Substitutions in a nanobody directed at a STAS domain protein

A loop tyrosine, set among acidic and hydrophobic helical residues, marked the binding site on the target, a STAS domain-containing protein from Planctomycetia. All structures and binding changes described here were predicted by computation, and none was measured in the laboratory.

Target sequence: MSSDADLTNEFFQVKRHGDVAVIVPSPQVEDLPETLLQPAAELVLAPLKEDPPNQIIVDLSAVSYFGSAFITFLLRCHHLLNSRGSELVLAGVNPNIRELLRITNLEMYWALYDTAAEAISALGSAD

Starting nanobody: EVQLVESGGGVVQPGGSLRLSCAASGSISSLDFKYWYRQAAGIERELIATIIPDGELKYVDSVKGRFTISRDNSENTMYLQMNSLRAEDTGLYYCAAVRFRSRGVFRYWGQGTLVTVSS

Structure prediction before any mutation:
Amino acid sequence: MSSDADLTNEFFQVKRHGDVAVIVPSPQVEDLPETLLQPAAELVLAPLKEDPPNQIIVDLSAVSYFGSAFITFLLRCHHLLNSRGSELVLAGVNPNIRELLRITNLEMYWALYDTAAEAISALGSAD
Amino acid sequence: EVQLVESGGGVVQPGGSLRLSCAASGSISSLDFKYWYRQAAGIERELIATIIPDGELKYVDSVKGRFTISRDNSENTMYLQMNSLRAEDTGLYYCAAVRFRSRGVFRYWGQGTLVTVSS
Repeated sequence: MSSDADLTNEFFQVKRHGDVAVIVPSPQVEDLPETLLQPAAELVLAPLKEDPPNQIIVDLSAVSYFGSAFITFLLRCHHLLNSRGSELVLAGVNPNIRELLRITNLEMYWALYDTAAEAISALGSAD
Repeated sequence: EVQLVESGGGVVQPGGSLRLSCAASGSISSLDFKYWYRQAAGIERELIATIIPDGELKYVDSVKGRFTISRDNSENTMYLQMNSLRAEDTGLYYCAAVRFRSRGVFRYWGQGTLVTVSS
């Protein structure tokens, strides 16, 4: 495959569980500048636009902080799902991440779970 | 380090209009989230309008269709256009902003400008 796929693997890992895509950002995204983060994010999002899942979970378990560049990535996921009538789910949300979401008034927009396993289970139960 | 100063408040009759301004001491484009809040006497401060980082605008239901948040980067100013004002819109109006910096999140508040809707 291309070096573009390798770049995605360095910053984001994507796992499919049926109709659910789980995006797992690495800790390197915490300080990644916009000029590097957005191209890497596009490589993740482009396949999801072509073969859309019913749900996206962003698993933040490896992330302790993020800046506005990463917020923009989350908003891109949000808009992809909103065009399909679904909402973005965040998992692995620790107290620092909850505070970031609270300060920015984003905490009410997205479902928050402690783990990706809990998020996946909740989505299966809602069937 | 960022100061926000509101202006444009005043007394207006029901059905009237006001335009509030919020001047930022630094570059307004460097503020990642921009907000208007209001506080009526005896209740908690309420978020009413937001500009999020991608420029999308969000409003609370009670002001949708009547209020418009906007910005002018060249003047380091954001605005709240308030139309069809009602008595329940009376209150102290604040602008606020959030800025992300290296491993920090900073929220800034203005001092407020009073809007009184009275017949």

Residues were numbered sequentially along each chain, not by an antibody scheme. Each candidate was made from the incumbent, the best design up to that point.

The first candidate carried D32→R and E56→P and was predicted to bind far more loosely than the starting design. Binder D32 in CDR1 had hydrogen-bonded to target S68, and E56 in CDR2 to target H79. The candidate could not be placed reliably, so the effect of arginine's bulk and charge could not be separated from that of proline's rigidity.

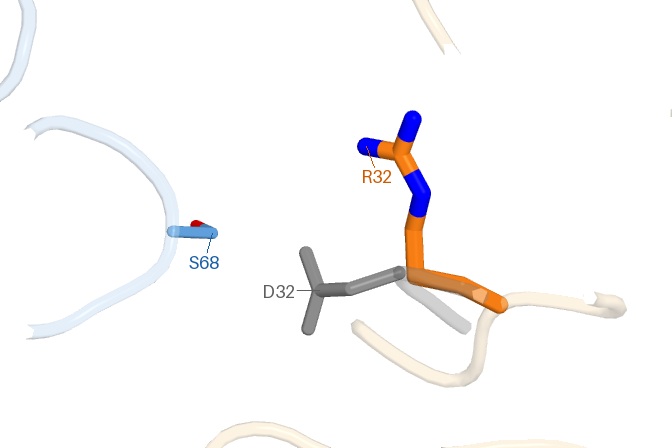
D32→R is shown on the earlier design's pose beside target S68, with the old side chain gray, the new one orange and the target blue. These views use one predicted model apiece and draw its polar contacts as dashes; a bond that most other predictions lack is treated as absent in the text.

The CDR3 pair R101→L and R103→V seemed to leave predicted affinity about where it was, and was not kept. Binder R101 had made a backbone hydrogen bond to target Y65, while R103 had rested against that tyrosine and formed salt bridges with target E30 and D31. Neither replacement held a consistent contact. Binder R107 gained packing against target I103 but also approached the like-charged target R102. The contacts did not explain why the losses cost so little.

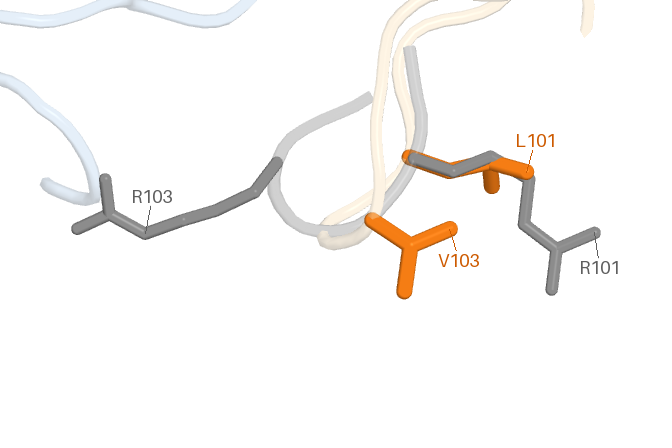
R101→L and R103→V are shown with the old binder laid onto the new pose.

When CDR2 was modified through D54→S and E56→R, computed affinity fell steeply. Binder D54 had only grazed target L75, and E56 had bonded to target H79. No dependable pose emerged, although the shift from an acidic loop toward a basic one was a possible cause.

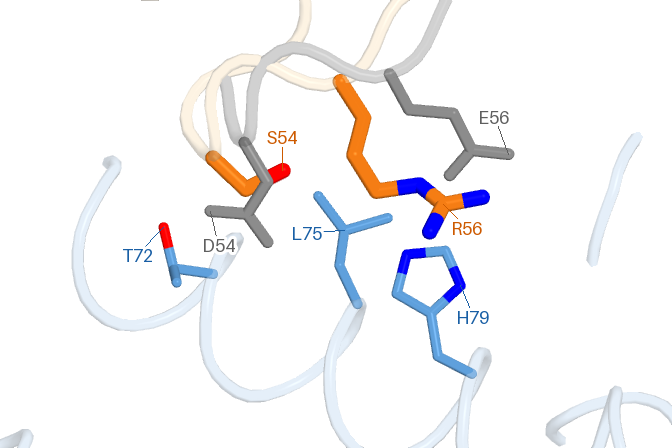
D54→S and E56→R are shown with target T72, L75 and H79.

Candidate S102→G behaved in the prediction as an improved binder and became the incumbent. Neither residue at this CDR3 position touched the target consistently, so the contacts offered no explanation. Glycine permits backbone angles that are unfavorable for serine and may have relaxed the loop.

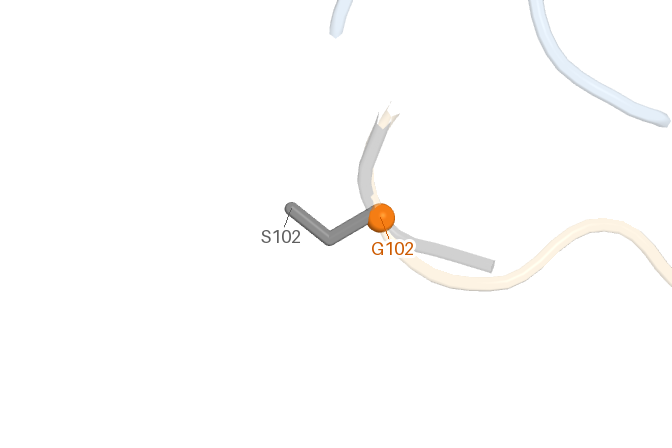
S102→G is shown, with no target residue near enough to draw.

The next candidate combined I52→L with V98→I and was modelled as a tighter binder, so both were carried forward. In CDR2, L52 lay against target L75 as isoleucine had, and binder D54 now packed there too. In CDR3, the larger I98 met target T104, where valine had met I103, while binder V105 lost contact with target L100. A better fit of nonpolar side chains was plausible, but neither substitution could be credited alone.

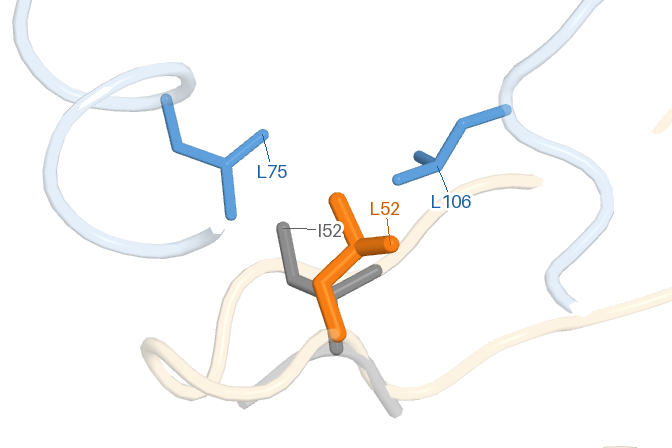
I52→L is shown with target L75 and L106.

Together, F33→I and E56→D appeared to leave computed affinity roughly unchanged, and the incumbent stayed. Binder F33 in CDR1 had spanned target I71, T104 and L106, of which isoleucine reached only T104. The shorter D56 retained the negative charge and the hydrogen bond to target H79. Binder P53 gained contact with target S68, while binder F100 lost target L100 and T104. Keeping a hydrophobe at 33 and an acid at 56 may have made these shifts tolerable.

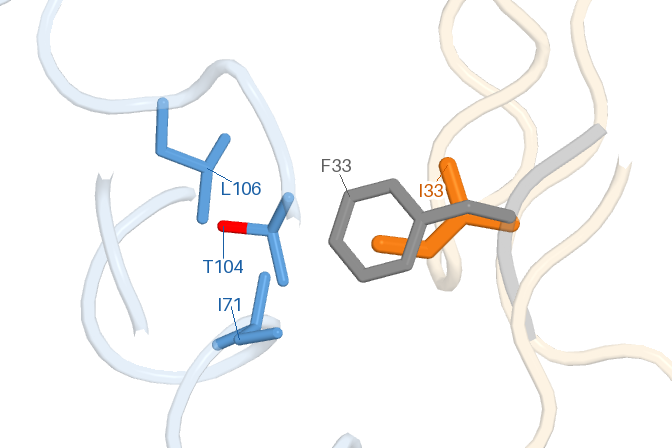
F33→I is shown with target I71, T104 and L106.

With CDR1 altered through Y35→Q, predicted affinity fell. Binder Y35 had hydrogen-bonded to the backbone of target T104 and leaned against target N105. Glutamine bonded to N105 but reproduced neither original interaction, suggesting that this spot needed tyrosine's reach and flat ring as well as a polar tip.

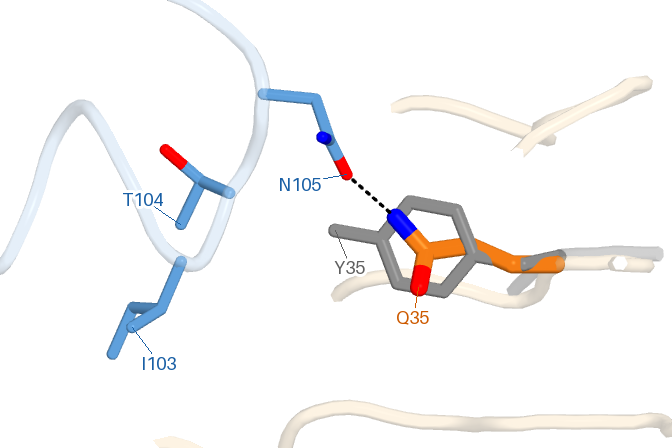
Y35→Q is shown with target I103, T104 and N105.

Candidate F100→Y was modelled as a weakened binder. In the incumbent, F100 of CDR3 nestled among target G67, S68, I71, L100 and T104. Tyrosine preserved most of this packing but exchanged target L100 for Y65. Its hydroxyl, costly to bury without a partner, may have displaced the ring from the nonpolar part of the site.

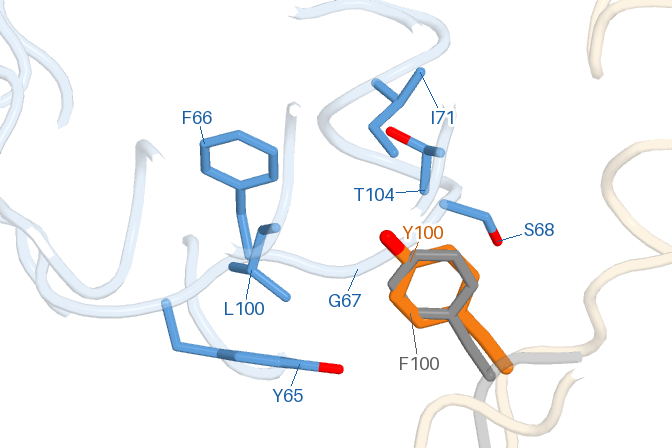
F100→Y is shown with target residues including Y65, S68, I71, L100 and T104.

Evaluation of F33→M with F100→Q gave a far looser predicted binder than the incumbent. Both binder phenylalanines had covered target I71 and T104, and without them no reliable complex was obtained. Flexible chains, one of them polar, probably covered this patch poorly, though their separate effects were unresolved.

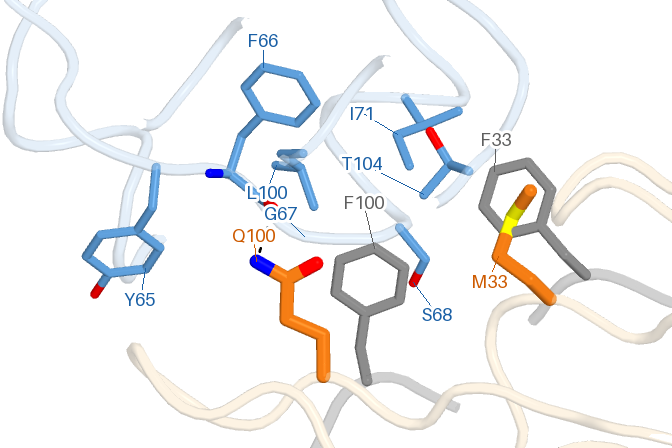
F33→M and F100→Q are shown with target residues including F66, I71, L100 and T104.

It seemed that L52→M left expected affinity about level, and leucine was retained. Methionine touched target Y109 instead of L75, and binder D32 lost its hydrogen bond to target S68. One hydrophobic contact may simply have stood in for another.

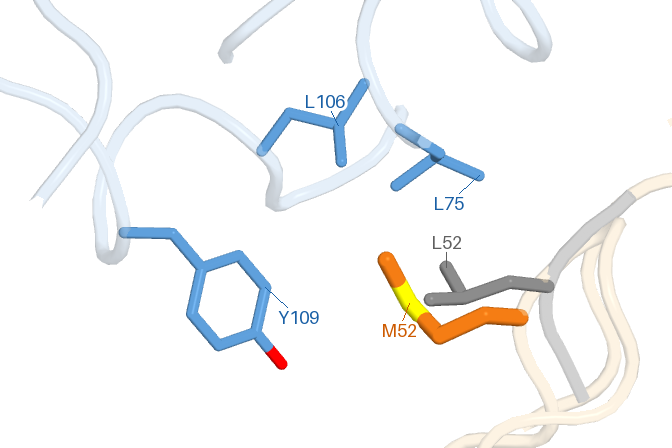
L52→M is shown with target L75, L106 and Y109.

After the binder was changed through D54→K and E56→R, its modelled affinity dropped sharply. In the incumbent, both acids had hydrogen-bonded to target H79, and D54 had also lain against L75. Lysine turned to target T72 and formed a salt bridge with target E34, while arginine found no lasting partner. The new salt bridge evidently did not compensate, and the result again suggested that positive charge suited this loop poorly.

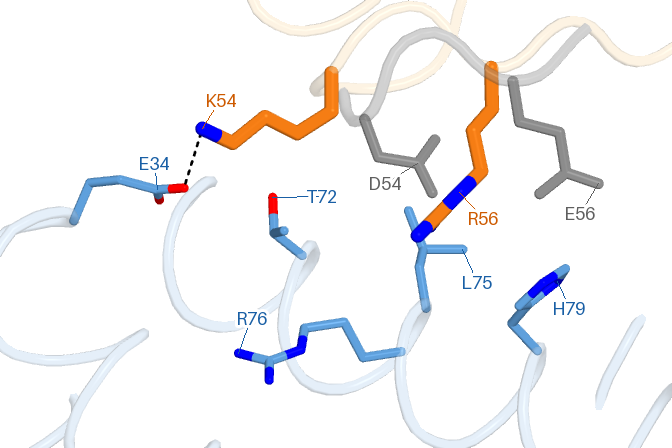
D54→K and E56→R are shown with target E34, T72, L75, R76 and H79.

The candidate bearing I98→P and F100→L behaved as a severely compromised binder in the prediction. Binder I98 had contacted target T104, next to the surface occupied by binder F100. No trustworthy pose remained. Proline may have distorted CDR3, leucine may have underfilled the ring's space, or both.

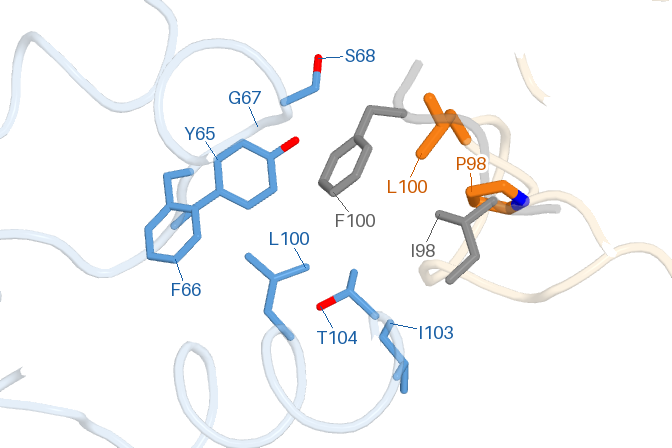
I98→P and F100→L are shown on the earlier design's pose, with target residues including G67, L100, I103 and T104.

The substitution R103→V, evaluated alone, yielded a looser predicted binder. Valine still touched target Y65 but could not form the salt bridges to target E30 and D31, and binder G102 lost its backbone hydrogen bond to Y65. These losses probably contributed. However, the same substitution had been tolerated alongside R101→L in the starting design, so the arginine's value appeared to depend on its surroundings.

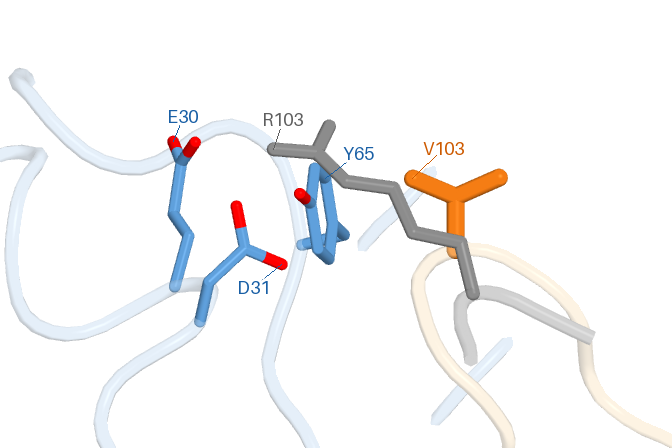
R103→V is shown with target E30, D31 and Y65.

The substitution F33→N appeared to leave predicted affinity far lower. The binder's ring had lain across target I71, T104 and L106, and the candidate could not be positioned with confidence. Because isoleucine had been tolerated here in a paired substitution, lost hydrophobicity was a likelier cause than lost aromaticity.

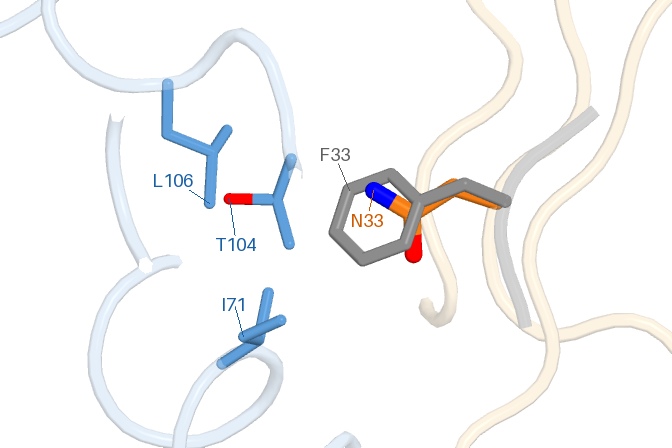
F33→N is shown with target I71, T104 and L106.

When CDR2 was modified through K58→E, computed affinity rose, and the candidate became the incumbent. Glutamate rested against target Y109 as lysine had, and binder E56 lost its hydrogen bond to target H79, so the contacts did not account for the gain. A more negative CDR2 may have suited this face of the target, an inference consistent with the candidates that had made the loop more positive.

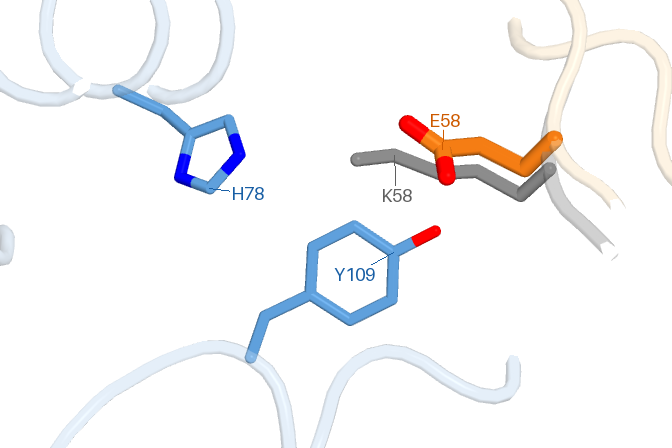
K58→E is shown with target H78 and Y109.

The best design overall thus carried I52→L, K58→E, V98→I and S102→G. It was predicted to bind far better than the starting nanobody, with a confidently modelled interface.

Final nanobody: EVQLVESGGGVVQPGGSLRLSCAASGSISSLDFKYWYRQAAGIERELIATILPDGELEYVDSVKGRFTISRDNSENTMYLQMNSLRAEDTGLYYCAAIRFRGRGVFRYWGQGTLVTVSS

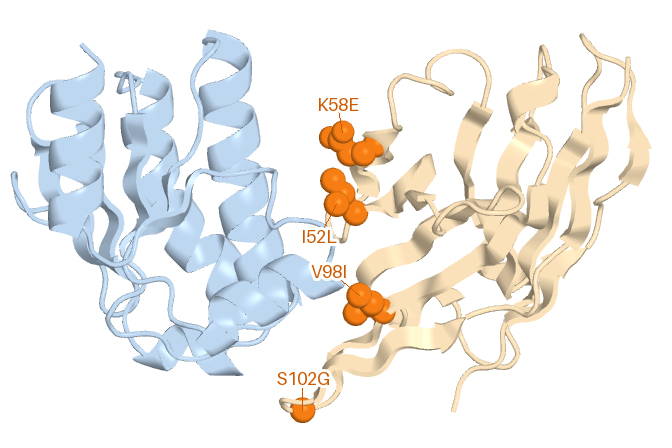
The final complex is shown with the target pale blue, the binder pale orange and the side chains that differ from the start as orange spheres.

Overall, the predictions favored a hydrophobic center over target I71, L100, T104 and L106, supplied by phenylalanine at binder position 100 and a sizeable nonpolar residue at 33. Around it they favored binder Y35 reaching the target T104 backbone and N105, with binder L52 and I98, gained as a pair, against target L75 and T104. In CDR3 they preferred glycine at 102 and, in that setting, arginine at 103 facing target E30, D31 and Y65. In CDR2 they favored glutamate at 58 and keeping the acids at 54 and 56, although those two were changed only in paired substitutions. They argued against a small polar residue at binder position 33, glutamine at 35, an added hydroxyl at 100 and extra positive charge in CDR2.